Engineer: The target is thiamine-phosphate synthase from Enterobacterales.

Target sequence: MALLTFPATEQRLGLYPVVDSVEWIEHLLKAGVRTIQLRIKDLPEQAVESDIAHAIALGRHYQARLFINDYWQLAIKHCAYGVHLGQEDLDIARSSSDQQRAASSRTFHT

Starting minibinder: QEEIYNLTVKDKRDPDAKVNARLVKTPDGNYFMYINGKGALSDKYWAEVMSFVRAVLRFVKERERRQ

The two are predicted to dock like this:
Amino acid sequence: MALLTFPATEQRLGLYPVVDSVEWIEHLLKAGVRTIQLRIKDLPEQAVESDIAHAIALGRHYQARLFINDYWQLAIKHCAYGVHLGQEDLDIARSSSDQQRAASSRTFHT
Amino acid sequence: QEEIYNLTVKDKRDPDAKVNARLVKTPDGNYFMYINGKGALSDKYWAEVMSFVRAVLRFVKERERRQ
Repeated sequence: MALLTFPATEQRLGLYPVVDSVEWIEHLLKAGVRTIQLRIKDLPEQAVESDIAHAIALGRHYQARLFINDYWQLAIKHCAYGVHLGQEDLDIARSSSDQQRAASSRTFHT
Repeated sequence: QEEIYNLTVKDKRDPDAKVNARLVKTPDGNYFMYINGKGALSDKYWAEVMSFVRAVLRFVKERERRQ
């Protein structure tokens, strides 16, 4: 695997909706929200890839900070703005590259 | 973490269709709004959730202006 780093976002997130569907993302973007997390839990990558790709495309269209929760490999594949990871998931994602500790913020640029 | 608001909107026509929205302030000064829902909401209940979202946006914007 090429060198992967997940530098933490340094900008304040502000209001940070965390939603479980692309439909919510589209409605929030139309309402003027520009920082959003897509959080789909406990599904295989194949089941969620099209939703993740669609969310990323919507985020790009509205020039929003759209974070993908947990599915960091798909986020990288589809060029997401960033990811949201727990410490355990972050440790796993970094195991193929330089190891660094992220103490608090869980949102990262890809 | 500090929970500031918690709202549940239910679609009367479908007892399994509901949306929960929680607003939480994190120790680092961000506001997480968790929105979880089952089923499709009718337009009335969708508008209710979006009204809450807009109110939260105003609330957070006012807090940021004073900082």

Analyst: Every structure here, and every gain, loss or tie in binding, is a computational estimate rather than a measurement.

Engineer: What does M33L do in the binder's third strand?

Analyst: It is predicted to strengthen binding, and this candidate becomes the current lead. Met33 packs against target Leu15 and Pro17, and its backbone hydrogen-bonds to target Tyr16 and Val18. Leucine keeps all but the Pro17 contact, while binder Phe32 loses target His84. A shorter, less flexible hydrophobic side chain may fit this strand pairing better.

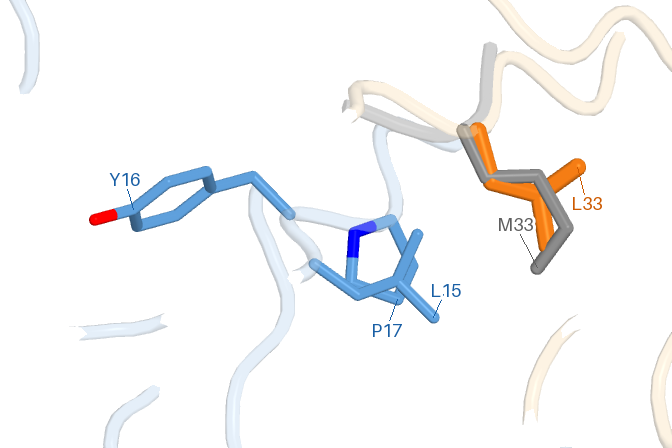
M33L beside target Leu15, Tyr16 and Pro17, with the old side chain gray, the new one orange and target residues blue. Dashes in these pictures mark polar contacts in a single prediction; only those that persist from model to model count as bonds in the text.

Engineer: And V9I, in the first strand?

Analyst: Predicted affinity decreases. Neither side chain contacts the target steadily. Elsewhere, hydrogen bonds to target Asp20 and His27 disappear and some packing is gained, but these indirect shifts offer no clear explanation.

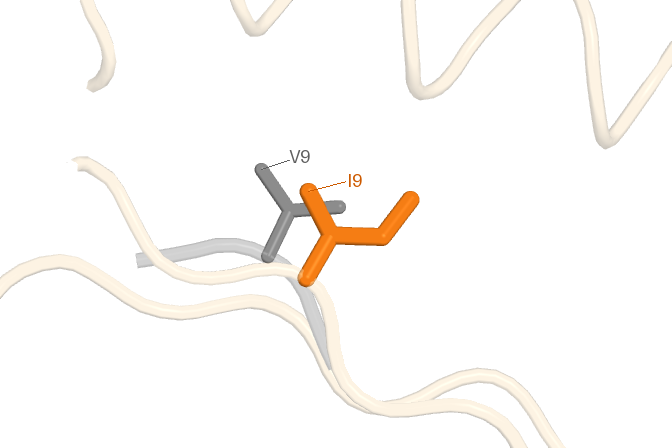
V9I, with no target residue close enough to draw.

Engineer: What about Y31G, in the third strand?

Analyst: The predicted effect is strongly negative. Tyr31 rests against target Leu15 and forms backbone hydrogen bonds with target Gly14 and Tyr16. With glycine, no reliable bound structure emerges. Losing the ring and loosening the backbone probably both undermine the pairing.

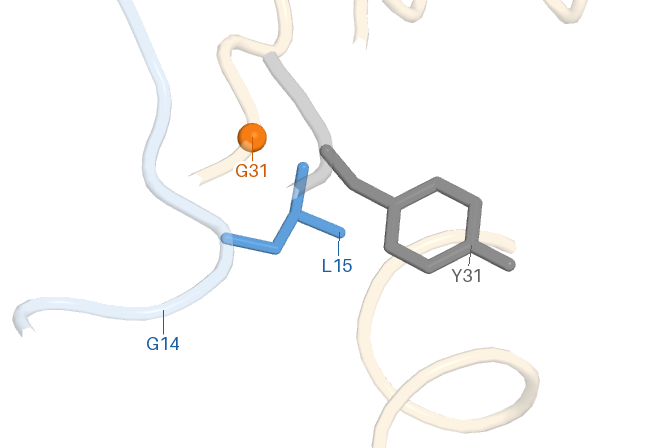
Y31G near target Gly14 and Leu15.

Engineer: How does L23V fare in the second strand?

Analyst: It is predicted to weaken binding. Leu23 only grazes target Leu15, yet the valine candidate cannot be placed with confidence. Leucine may support the binder's own fold, though the contacts don't show this.

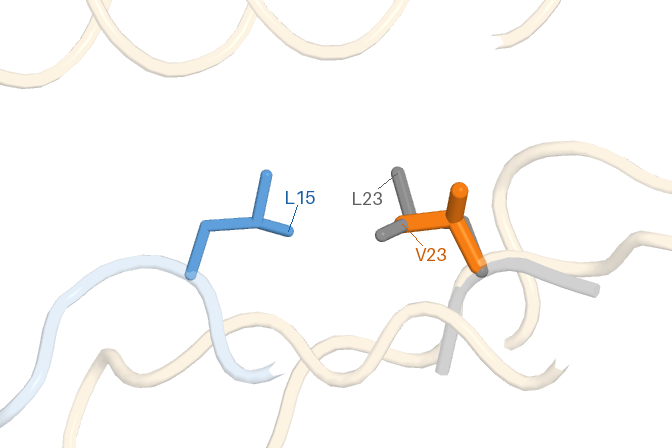
L23V near target Leu15.

Engineer: Suppose the current lead takes L33Q.

Analyst: Predicted affinity drops sharply. Leu33 packs against target Leu15, whereas glutamine leaves the binding mode uncertain. Its polar amide is probably costly to bury against that hydrophobic surface.

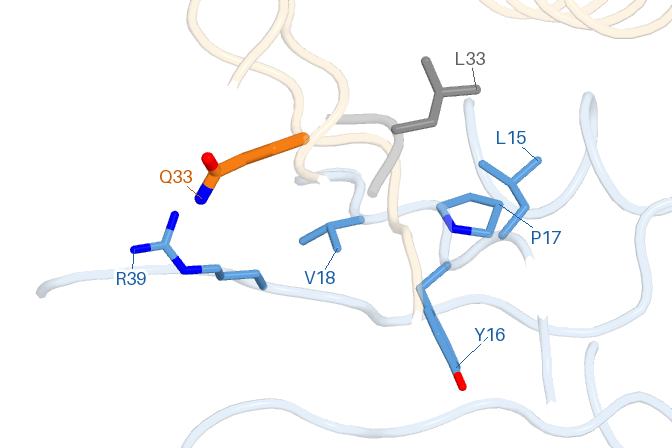
L33Q overlaid on the lead's pose, near target Leu15, Tyr16, Pro17, Val18 and Arg39.

Engineer: What about F32K together with L33M?

Analyst: The pair is predicted to weaken binding greatly, with no dependable pose. In the lead, Phe32 lies against target Tyr16 and Leu33 against target Leu15. Methionine merely restores the starting residue, so suspicion falls on lysine, which replaces an aromatic contact with a flexible, charged chain.

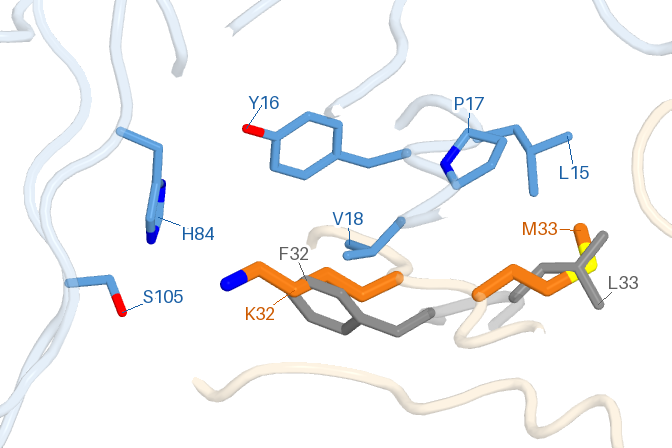
F32K and L33M near target Leu15, Tyr16, Pro17, Val18 and His84.

Engineer: And E2I with I35L?

Analyst: Predicted affinity increases greatly, and both mutations enter the current lead. Position 2, in the first strand, has no steady target contact either way. In the third strand, Leu35 keeps isoleucine's packing on target Val19 and Trp24 and its backbone bond to target Val18, but loses the one to Asp20. Binder Phe32 gains target Val18 and His84, and binder Asn30 bonds to target Gly14's backbone, while a few other contacts lapse. The strand may sit better, but neither mutation can be credited alone.

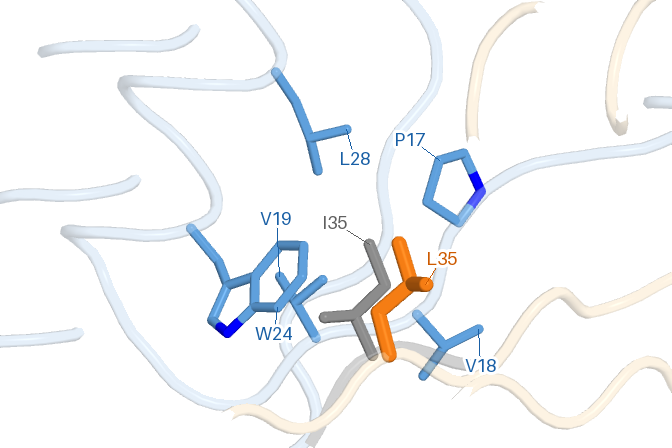
I35L among target Pro17, Val18, Val19, Trp24 and Leu28.

Engineer: What does L35F do?

Analyst: The predicted effect is neutral, so leucine stays. Phenylalanine still packs against target Val19 and Trp24 but loses the backbone bond to target Val18. Neighboring binder Leu33 gains packing, while binder Val19 loses target Trp24. The site seems to accept this nonpolar ring without rewarding it.

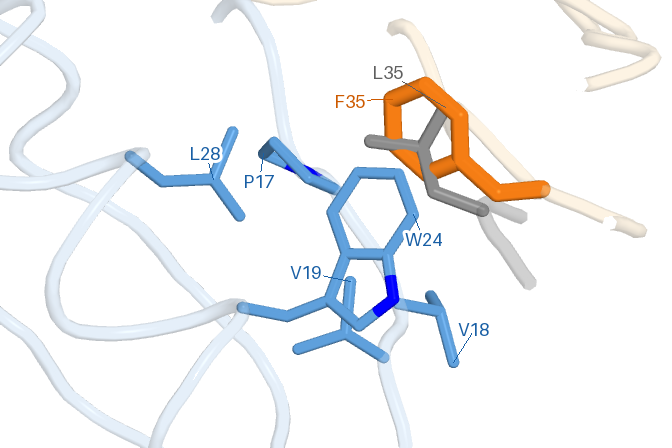
L35F among target Pro17, Val18, Val19, Trp24 and Leu28.

Engineer: How about F32Y with L35Y?

Analyst: Together they are predicted to weaken binding severely, leaving no trustworthy pose. In the lead, Phe32 touches target Tyr16, Val18 and His84, and Leu35 touches target Val19 and Trp24. Each tyrosine may push a hydroxyl into tight packing, but their effects cannot be separated.

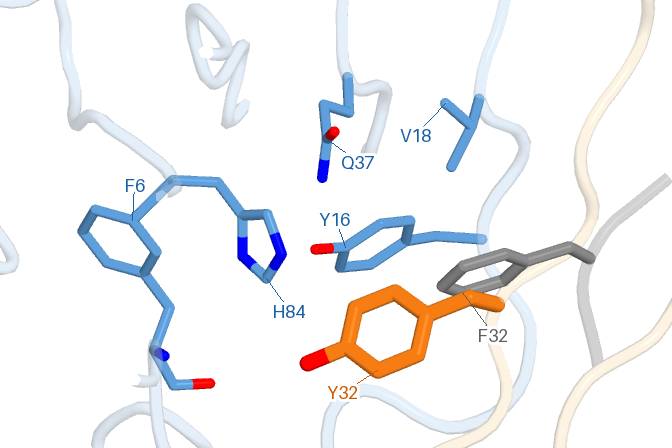
F32Y near target Phe6, Tyr16, Val18, Gln37 and His84.

Engineer: What happens with N30F, early in the third strand?

Analyst: Predicted affinity falls steeply. Asn30 hydrogen-bonds to the backbone of target Leu13 and Gly14. Phenylalanine loses both bonds and only leans on Gly14, while binder Leu57 loses target Val33. This target loop appears to suit a small polar partner.

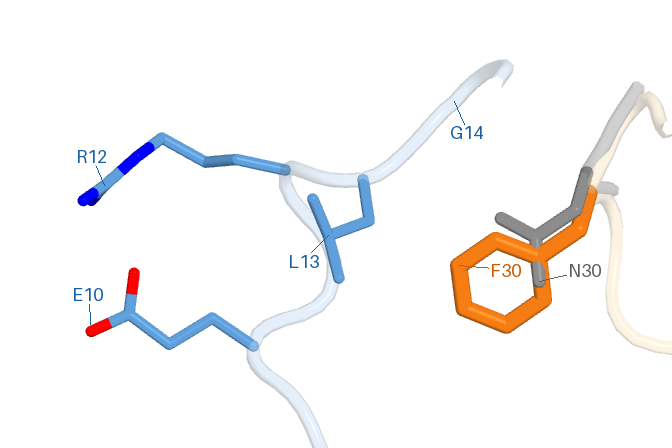
N30F near target Glu10, Arg12, Leu13 and Gly14.

Engineer: And L57K, in the binder's helix?

Analyst: The predicted effect is positive, and Lys57 joins the current lead. Leucine packs against target Leu15 and Val33. Lysine keeps Leu15, gives up Val33 and hydrogen-bonds to target Gly32's backbone. Binder Val53 and Val56 also gain packing, though Asn30 and Phe32 each lose a contact. Lysine's hydrocarbon stem plausibly does part of leucine's job while its amine reaches a carbonyl.

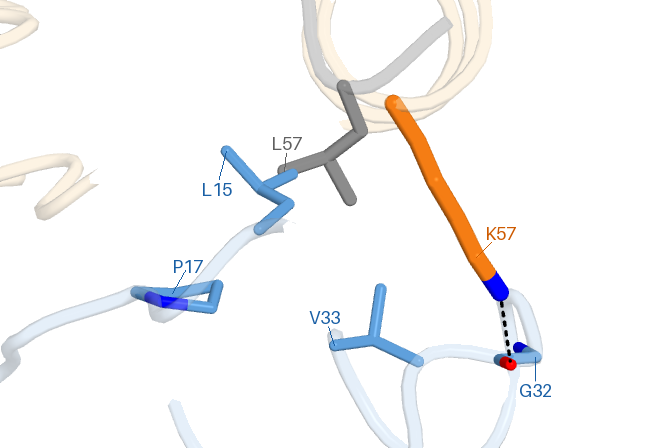
L57K near target Leu15, Pro17, Gly32 and Val33.

Engineer: What does L35W do?

Analyst: It is predicted to weaken binding substantially. Leucine fits against target Val19 and Trp24, but tryptophan yields no convincing complex. Since phenylalanine is tolerated, the double ring probably exceeds the available space.

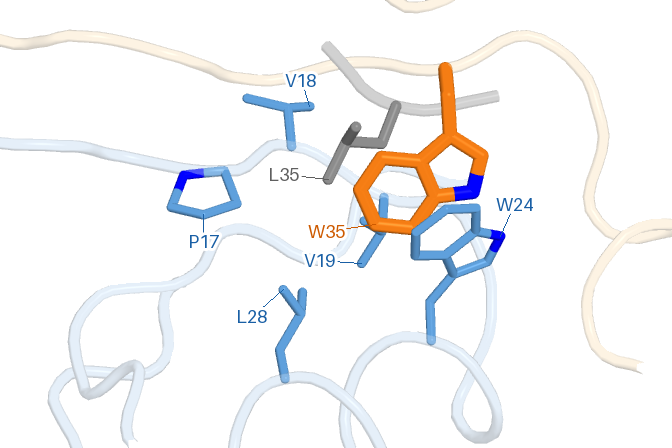
L35W overlaid on the lead's pose, among target Pro17, Val18, Val19, Trp24 and Leu28.

Engineer: And L33F?

Analyst: Predicted affinity decreases sharply. Phenylalanine keeps leucine's backbone bonds and its packing on target Leu15, and adds target Pro17, so the contacts don't explain the loss. Methionine also reaches Pro17 and trails leucine, hinting that extra reach crowds this spot.

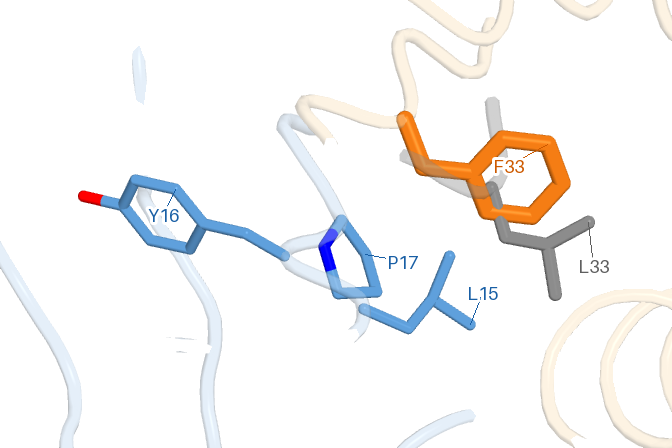
L33F beside target Leu15, Tyr16 and Pro17.

Engineer: How does M50R fare in the helix?

Analyst: Predicted affinity is essentially unchanged, and methionine stays. Met50 packs against the target helix at Trp24, His27, Leu28 and Ala31. Arginine loses Trp24 and Leu28, but hydrogen-bonds to His27 and touches target Lys30, while binder Val53 and Arg54 pick up target Ala31. These gains and losses seem to cancel.

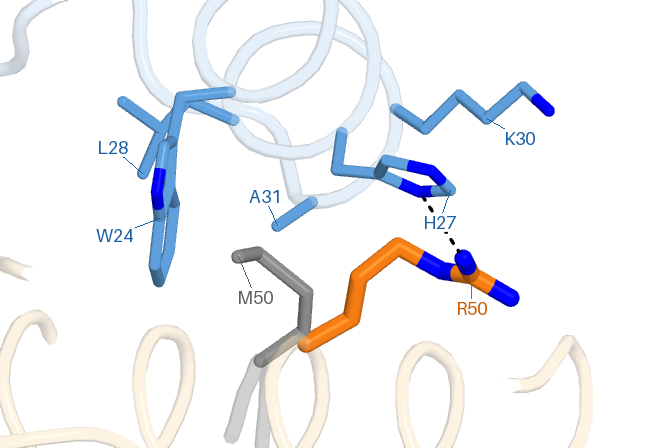
M50R near target Trp24, His27, Leu28, Lys30 and Ala31.

Engineer: What about N30D?

Analyst: The predicted effect is negligible, so Asn30 remains. Both side chains contact target Leu13, and the hydrogen bond to its backbone persists. Small size and polarity apparently matter more here than charge.

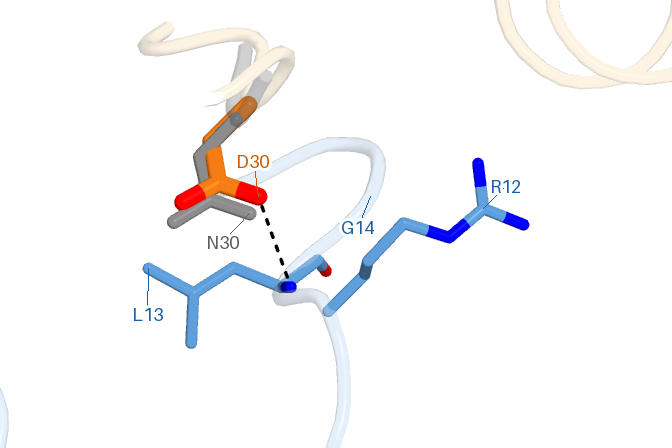
N30D near target Arg12, Leu13 and Gly14.

Engineer: And L35W with N36I, both in the third strand?

Analyst: The predicted effect is strongly negative, with no reliable pose. In the lead, Leu35 packs against target Val19 and Trp24, while Asn36 only brushes Trp24. L35W alone already does comparable damage, so all we learn is that isoleucine does not rescue it.

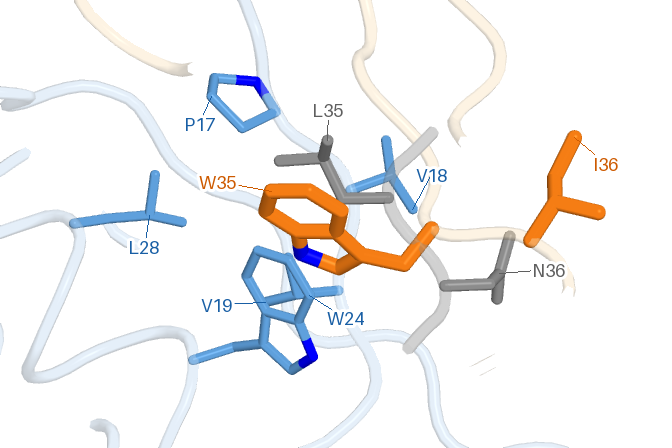
L35W and N36I overlaid on the lead's pose, near target Pro17, Val18, Val19, Trp24 and Leu28.

Engineer: Which candidate is best overall?

Analyst: The one carrying E2I, M33L, I35L and L57K. Its predicted affinity is far above the starting design's, and its interface is modelled with confidence.

Its sequence: QIEIYNLTVKDKRDPDAKVNARLVKTPDGNYFLYLNGKGALSDKYWAEVMSFVRAVKRFVKERERRQ

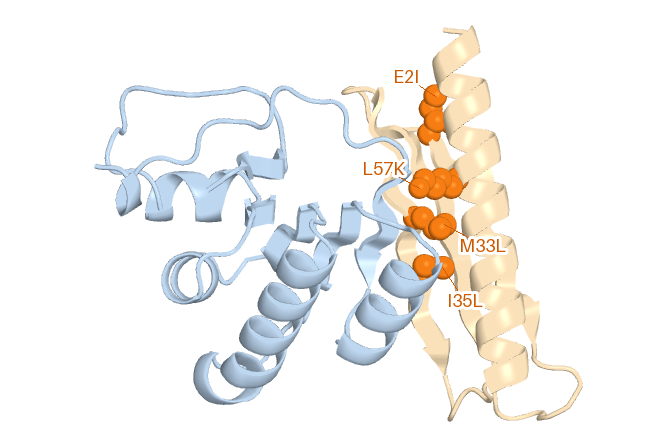
The whole final complex, with the target pale blue, the binder pale orange and side chains that differ from the start as orange spheres.

Engineer: What does this target want from a binder?

Analyst: The predictions favor a strand that pairs with the target backbone at Gly14, Tyr16 and Val18. Along that binder strand, they favor asparagine or aspartate at 30, tyrosine at 31, phenylalanine at 32, leucine at 33, and leucine or phenylalanine at 35. Beside it, the binder's helix covers target Trp24, His27 and Leu28 with Trp46, Val49, Met50 and Val53, and target Leu15 with Val56, Lys57 and Val60. Long, charged side chains suit helix positions where they can both pack and hydrogen-bond: lysine is favored at 57 and arginine tolerated at 50.

The predictions argue against a bulky ring at binder position 30, glycine at 31, lysine at 32, glutamine or phenylalanine at 33, tryptophan at 35, and paired tyrosines at 32 and 35. They also favor keeping binder Val9 and Leu23, where even conservative mutations carry a predicted cost despite little or no target contact.